A nanobody against a universal stress protein

The starting design is a nanobody that rests its three binding loops, the CDRs, against a largely helical face of a universal stress protein from Chloroflexota. Every structure and every verdict on binding here is a computer prediction, with no measurement behind it.

Target sequence, possibly one domain of the protein: MSVEYKKIMVTLDGSTLAAQALPHALALAELHQAELILFRVVQEAHFVEEFVTEGKIQVDQRQEQWLNEATTALDELAAELRLHQLKVTPVVEVGLPAEAIVDYARQHEVSLIVMSTHGRTGLARWVYGSVADKVLRGAPCPVLLVRAVI

Starting nanobody: QVQLQESGGGLVQAGGSLRLSCAASGGTSYIFAMAWFRQAPGKAREFAAGISTVNGKTDYEDSVKGRFTISRDNAKNTMYLQMNSLKPEDTAVYYCAASDLYGDINWSDLSEYQYWGKGTQVTVSS

Predicted complex (target, then binder):
Amino acid sequence: MSVEYKKIMVTLDGSTLAAQALPHALALAELHQAELILFRVVQEAHFVEEFVTEGKIQVDQRQEQWLNEATTALDELAAELRLHQLKVTPVVEVGLPAEAIVDYARQHEVSLIVMSTHGRTGLARWVYGSVADKVLRGAPCPVLLVRAVI
Amino acid sequence: QVQLQESGGGLVQAGGSLRLSCAASGGTSYIFAMAWFRQAPGKAREFAAGISTVNGKTDYEDSVKGRFTISRDNAKNTMYLQMNSLKPEDTAVYYCAASDLYGDINWSDLSEYQYWGKGTQVTVSS
């Protein structure tokens, strides 16, 4: 009995560190002729300390900017990857990374999660480590952890 | 493995123009960025111009901005550098580079690029 990964999620945050997982997800998606889900979680602007003192309108505009930037970036990547005959679905969610990853994987019957041990450490991005640990504990499917080279 | 081949170098008088080409071949690797670097005699290799293969956005070193234009032809898998208003200071070996790393690339960082051409000489006489 062979294992078949039909729906592979790769988690991204815009950094080249998180993107070190992408070559592994691409190789497996090609091998299994899988749907590749490009998954990115955008942090809620209301929980960012540097923006806590800003007015509600400025915080809402910053949240929309982050969401638009992430959506545009993933749509562009998906279009590029489709030129290589891959079945690609870009997904951007706002919220807590580990929870969003696990919930989406459960709801959409993701067969493999591919993620880096490290990601970007900036304001608009989440940090791996505790996210990876939480995903491993809660994931409804196998997880391939790629050790990032710093 | 991706292989890169530069062409279009040569000798040109100051104020003239050259167009460099970089042909990419060698398989199914995913390339997310391409760039031109240059190395003048006795100097370090430095970034000149870069282009994202994903969204076509470009970046240029300040000293070439407005004179050099980077572009790409996806159908021919070829990158170009149009160099106008050339100066003797532009004399260098020009290298094509490509990155298989997706994300916020640091254009000037040589370690961001995994594939390199052998270089083509550009000589600008006064």
């Amino acid at each position: 009995m062979s294992v078949e990964y039909k729906k592979i999620m790769v988690t991204l945050d815009g950094s080249t560190l998180a993107a070190q997982a992408l070559p592994h997800a691409l190789a497996l998606a090609e091998l299994h002729q899988a749907e590749l889900i490009l998954f990115r979680v955008v942090q809620e602007a209301h929980f960012v300390e540097e923006f806590v003192t800003e007015g509600k309108i400025q915080v809402d505009q910053r949240q929309e900017q982050w969401l638009n930037e992430a959506t545009t970036a993933l749509d562009e990547l998906a279009a590029e990857l489709r030129l290589h005959q891959l079945k690609v679905t870009p997904v951007v969610e706002v919220g807590l990374p580990a929870e969003a990853i696990v919930d989406y994987a459960r709801q959409h019957e993701v067969s493999l999660i591919v993620m880096s041990t490290h990601g970007r450490t900036g304001l608009a991005r989440w940090v791996y480590g505790s996210v990876a640990d939480k995903v491993l504990r809660g994931a409804p499917c196998p997880v391939l952890l790629v050790r990032a080279v710093i | 493995q991706v292989q890169l081949q530069e062409s279009g170098g040569g000798l040109v008088q100051a104020g003239g123009s050259l167009r460099l080409s970089c042909a990419a071949s060698g398989g199914t690797s995913y390339i997310f960025a391409m760039a031109w670097f240059r190395q003048a005699p006795g100097k370090a290799r430095e970034f000149a111009a870069g282009i994202s293969t994903v969204n076509g956005k470009t970046d240029y070193e300040d000293s070439v901005k407005g004179r050099f234009t980077i572009s790409r032809d996806n159908a021919k898998n070829t990158m170009y550098l149009q160099m106008n208003s050339l100066k003797p200071e532009d004399t260098a070996v020009y290298y094509c580079a490509a990155s298989d790393l997706y994300g916020d690339i640091n254009w000037s960082d040589l370690s961001e690029y995994q594939y390199w051409g052998k270089g083509t000489q550009v000589t600008v006489s006064s």

Residues are numbered sequentially along each chain, without an antibody numbering scheme. In CDR1, Tyr30 lies against the target's Leu26, Glu30, Leu81, His84 and Leu86, and hydrogen-bonds to Glu30. Nearby, Phe32 covers the target's Leu22, Leu77 and Leu81. In CDR2, Val54 rests on the target's Glu76 and Glu80, and Asn55 hydrogen-bonds to Glu76.

In CDR3, Tyr102 meets the target's Ala19, Leu22 and Leu77 and hydrogen-bonds to the backbone of Ala73. The binder's Asp104 makes a backbone hydrogen bond with the target's Gly14 and a salt bridge with its Arg120. This is our first working design, the one that each variant is built from and compared with until something improves on it.

1. We begin with Y30A, T53I and G103A, and the model finds this variant much less likely to bind. It cannot place the nanobody reliably. Thr53 and Gly103 only skim the target, whereas Tyr30 spans a leucine-rich patch that alanine is too short to cover. The missing ring is a plausible cause, though all three changes come together.

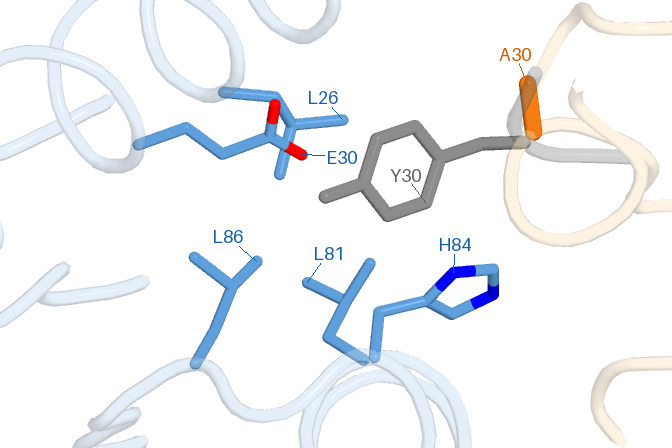
Y30A overlaid on the earlier pose beside target Leu26, Glu30, Leu81, His84 and Leu86, with the old side chain gray, the new one orange and the target's residues blue. Dashes in these pictures mark polar contacts in a single prediction; the text goes by what most predictions agree on, which may be fewer bonds.

2. With Y30L, F32K and G103A, predicted binding becomes far less likely, and no dependable pose emerges. Leucine keeps position 30 hydrophobic but lacks the reach and flat face of a ring. Lysine brings a charge to where Phe32 meets three target leucines, and burying it there would probably be costly.

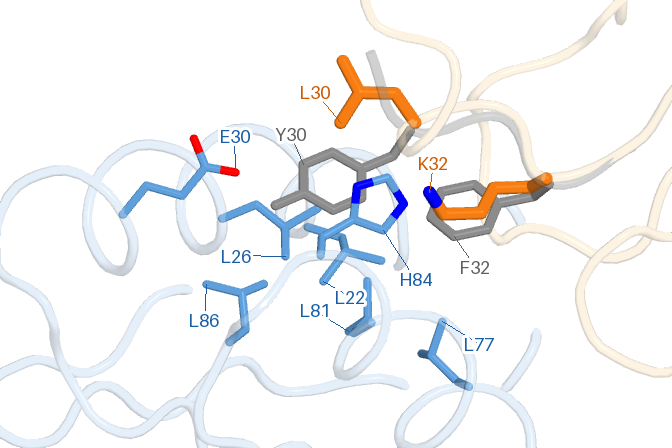
Y30L and F32K overlaid on the earlier pose, with target Leu22, Leu26, Leu77 and Leu81 among the residues shown.

3. Next come N55G, Y102F and D104I, which leave the nanobody much less likely to bind, by the model. Its placement is uncertain. Each mutation removes a polar group that engages the target: the amide at Glu76, the hydroxyl near Ala73 and the carboxylate at Arg120. We cannot tell which loss matters most.

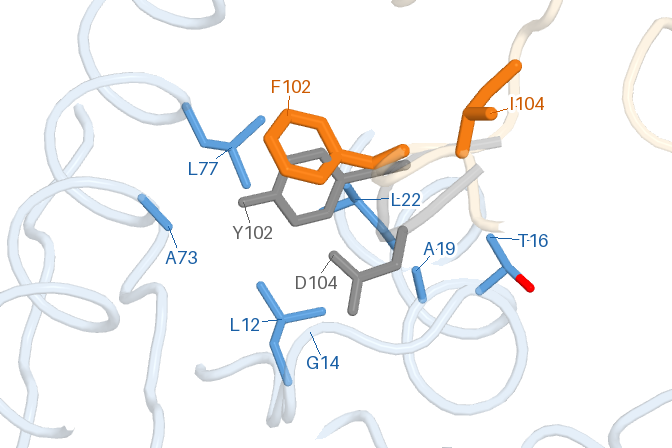
Y102F and D104I overlaid on the earlier pose near target Gly14, Ala19, Leu22, Ala73 and Leu77.

4. The model rates Y30Q, V54N and G103N far less likely to bind and settles on no clear pose. Glutamine can form hydrogen bonds, but it presumably offers the target's leucines too little nonpolar surface. Asparagine also replaces the hydrophobic side chain that Val54 lays against the target's Glu76 and Glu80.

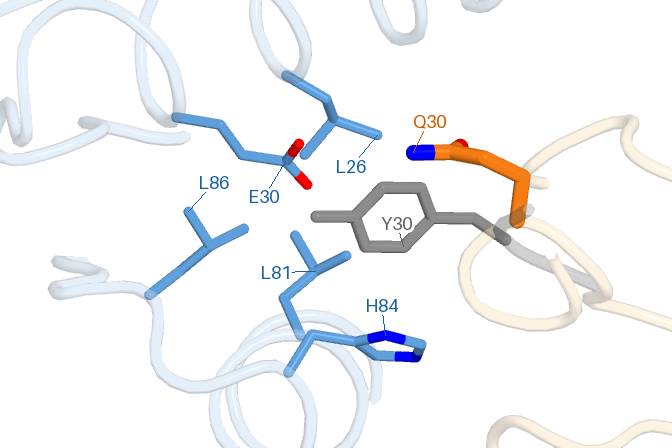
Y30Q overlaid on the earlier pose among target Leu26, Glu30, Leu81, His84 and Leu86.

5. Pairing Y30S with I31M sharply lowers the predicted chance of binding. The resulting contacts are too uncertain to read. Ile31 only brushes the target's Glu80, so suspicion falls on position 30, where serine keeps a hydroxyl but gives up the whole ring.

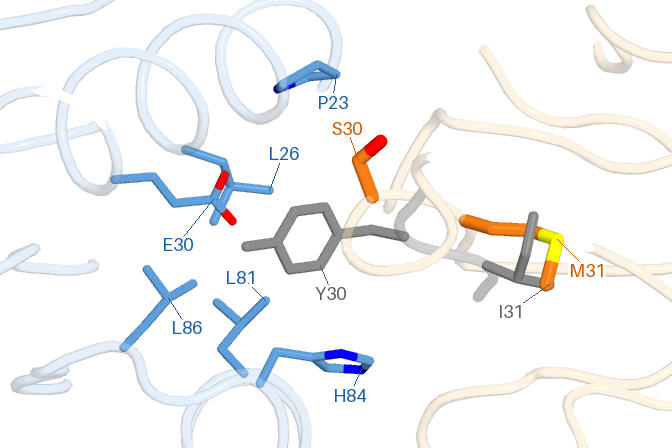
Y30S and I31M with target Pro23, Leu26, Glu30, Leu81, His84 and Leu86.

6. Now take Y30F, T53Y and Q114A: this variant is more likely to bind, by the model, and becomes the working design. Phe30 keeps Tyr30's neighbours without the hydrogen bond to the target's Glu30, suggesting that the ring matters more than the hydroxyl. Tyr53, like the threonine before it, just grazes the target's Glu80, and position 114 makes no lasting contact. Elsewhere, the binder's framework residue Arg72 gains a salt bridge to Glu80, while Asn55 loses its hydrogen bond to Glu76. No single mutation can claim the gain.

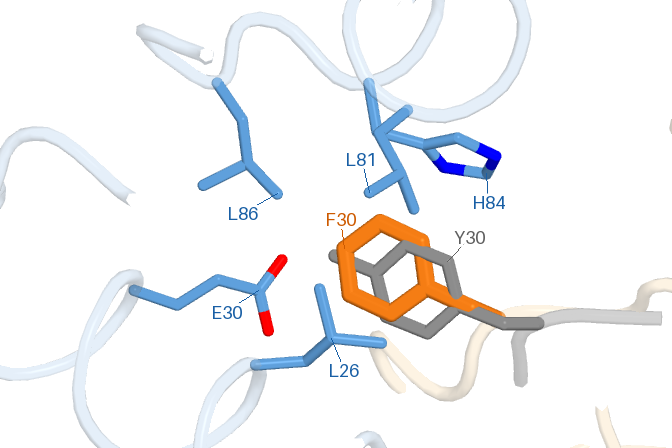
Y30F with target Leu26, Glu30, Leu81, His84 and Leu86.

7. Adding T28S, L110E and E112V makes binding more likely in the prediction, and all three are carried forward. Position 28 in CDR1 touches the target's Glu30 only lightly, before and after, and the two CDR3 positions have no stable contact. The contacts do not explain the improvement.

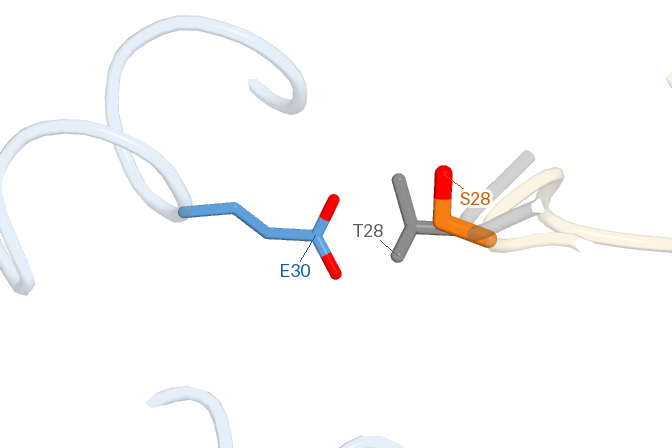
T28S beside target Glu30.

8. F30Q and N55H give a variant that the model considers much less likely to bind and cannot confidently position. Asn55 now has only a marginal contact with the target's Glu76, while Phe30 covers the leucine patch. As in variant 4, a polar amide appears to be a poor substitute for the ring.

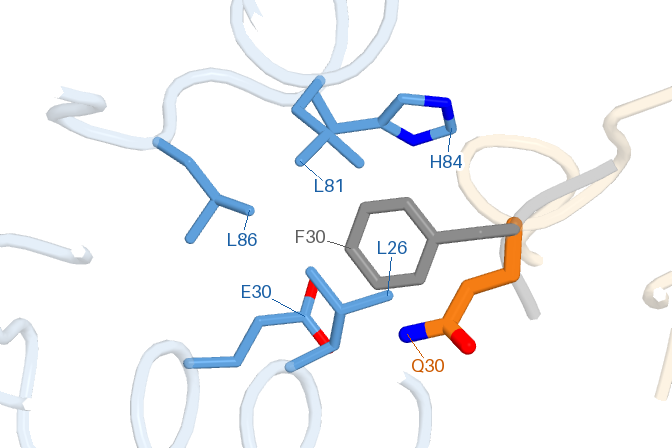
F30Q overlaid on the earlier pose among target Leu26, Glu30, Leu81, His84 and Leu86.

9. Y53T, V112E and A114Q restore three starting residues, and the modelled likelihood of binding drops steeply. Thr53 still skims the target's Glu80, Glu112 brushes its Thr16, and Gln114 makes no steady contact. The binder's Arg72, however, loses its salt bridge to Glu80. That bridge arrives with Tyr53 and Ala114 and leaves with them, so they may support it indirectly. Phe30 is still present, so it is not enough by itself.

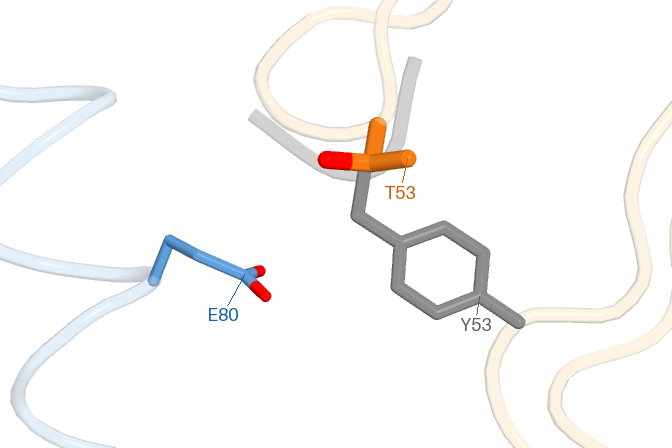
Y53T beside target Glu80.

10. For S28T, S29N and N55R, the prediction is that binding is far less likely. Thr28 keeps a light touch on the target's Glu30, and Asn29 just reaches its His84. Arg55 lies against the target's Glu76 without forming a salt bridge, and the binder's Val54 gains contact with Glu80. These contacts do not account for the decline, a reminder that more contact need not mean a better design.

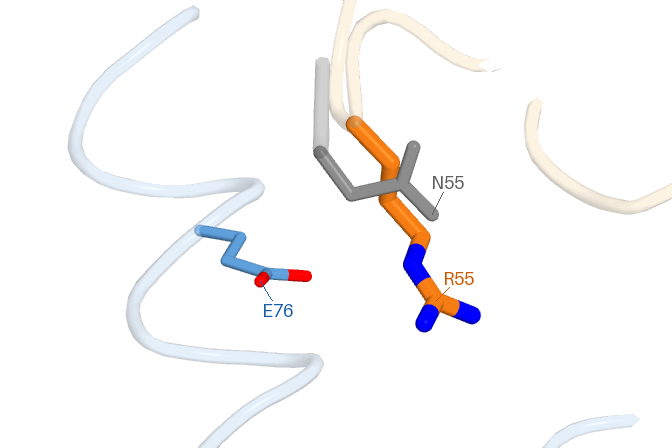
N55R beside target Glu76.

11. The combination F30L, Y53Q and Y102M is much less likely to bind, according to the model, which finds no trustworthy pose. Three aromatic rings go at once, including Tyr102's against the target's Ala19, Leu22 and Leu77. Leucine and methionine are hydrophobic, so the result hints that size and shape count too.

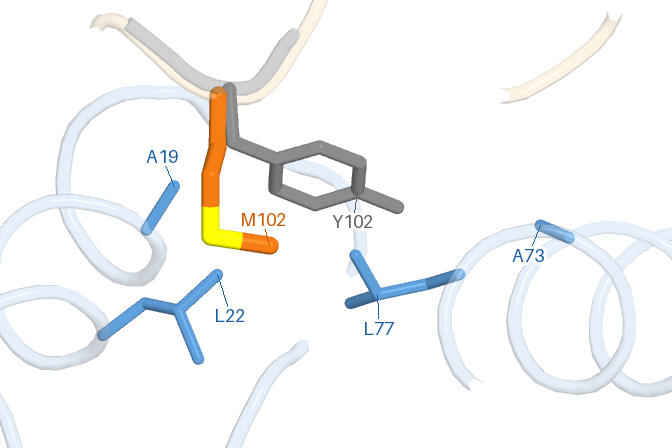
Y102M overlaid on the earlier pose near target Ala19, Leu22, Ala73 and Leu77.

12. With S28G, I31V and Y102N, the computed chance of binding falls a long way, and the pose is unresolved. Ser28 and Ile31 sit at the fringe of the interface. The likelier cause is position 102, where a short polar asparagine would leave the target's Leu22 and Leu77 poorly covered.

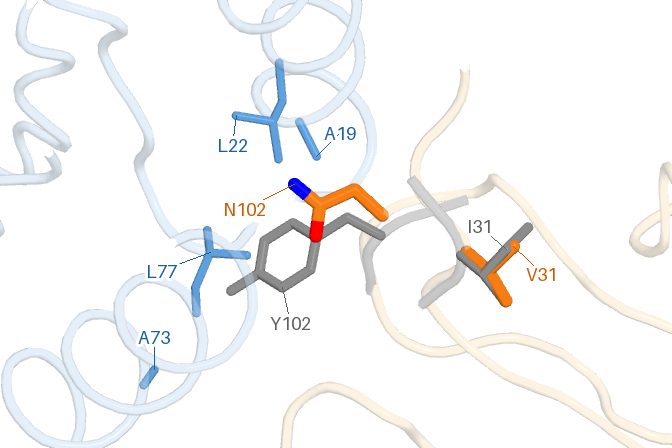
Y102N and I31V overlaid on the earlier pose, with target Ala19, Leu22, Ala73 and Leu77.

13. S28N and L101I make the nanobody more likely to bind, by the model, and both join the working design. Asn28 grazes the target's Glu30 just as serine does, and position 101 in CDR3 has no persistent contact with either side chain. A subtle change in loop shape is possible, but the contacts offer no explanation.

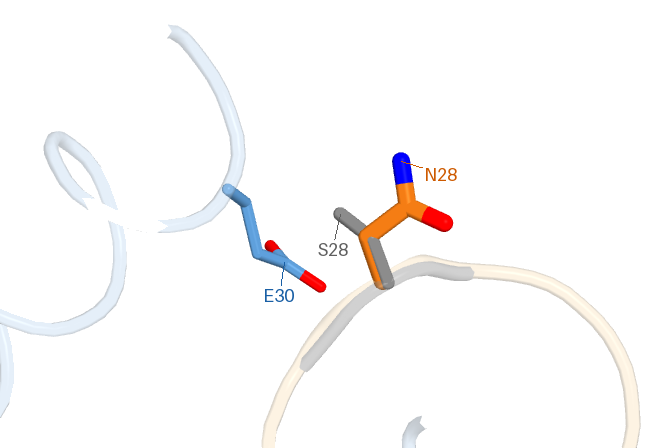
S28N beside target Glu30.

14. We turn to F30V, F32M and N55D, predicted to be far less likely to bind. No reliable placement is found. Both CDR1 rings give way to smaller or more flexible side chains, probably covering the target's leucines less well. Aspartate also brings a negative charge close to the target's Glu76.

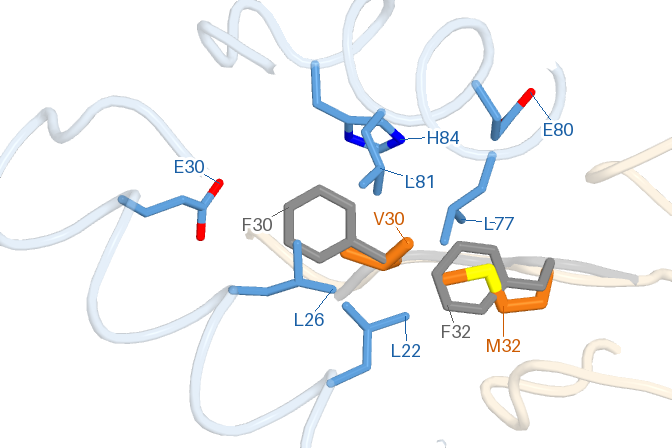
F30V and F32M overlaid on the earlier pose, with target Leu22, Leu26, Leu77 and Leu81 among the residues shown.

15. S29Q, Y53A and N55D yield a variant much less likely to bind in the model, with no convincing pose. The replaced residues only brush the target's His84, Glu80 and Glu76, respectively, and Phe30, Phe32 and Tyr102 all remain. Repulsion between Asp55 and those glutamates, or the loss of Tyr53's indirect support, could be responsible.

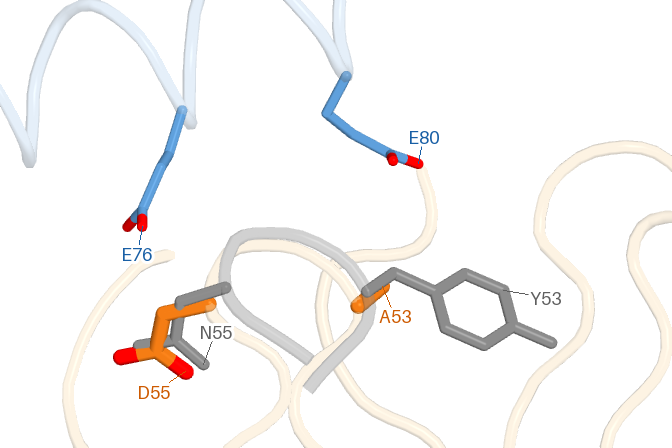
N55D and Y53A near target Glu76 and Glu80.

The best design overall is variant 13, which differs from the start by T28N, Y30F, T53Y, L101I, L110E, E112V and Q114A. By the model it is far more likely to bind than the starting nanobody, although confidence in its interface is only moderate.

Final nanobody: QVQLQESGGGLVQAGGSLRLSCAASGGNSFIFAMAWFRQAPGKAREFAAGISYVNGKTDYEDSVKGRFTISRDNAKNTMYLQMNSLKPEDTAVYYCAASDIYGDINWSDESVYAYWGKGTQVTVSS

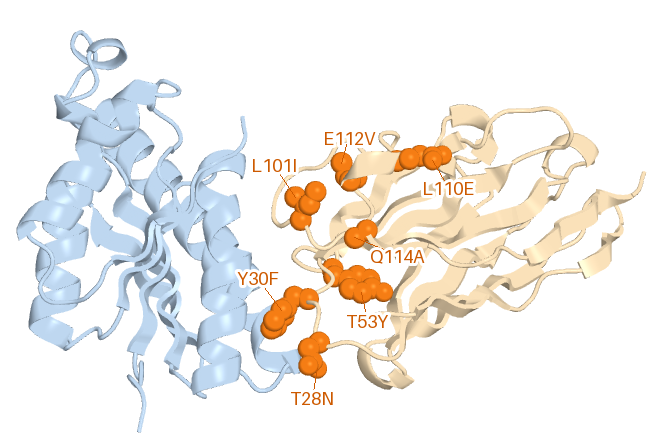
The final complex, with the target pale blue, the binder pale orange and the side chains that differ from the start as orange spheres.

So what does this target want? The predictions favor three aromatic side chains over its leucine-rich face. The binder's Phe30 covers the target's Leu26, Glu30, Leu81, His84 and Leu86, Phe32 covers Leu22, Leu77 and Leu81, and Tyr102 meets Leu22 and Leu77. Beside them, the model favors a small hydrophobic Val54 against the target's Glu76 and Leu77, and a positive Arg72 paired with its Glu80.

The predictions also favor keeping Tyr53 and Asn55, light though their contacts are, since every variant that replaces either fares much worse. They argue against small, polar or aliphatic replacements for the three rings, and against a negative charge beside the target's glutamates. Because every variant carries several mutations, these preferences are inferred from patterns, and none is tested alone.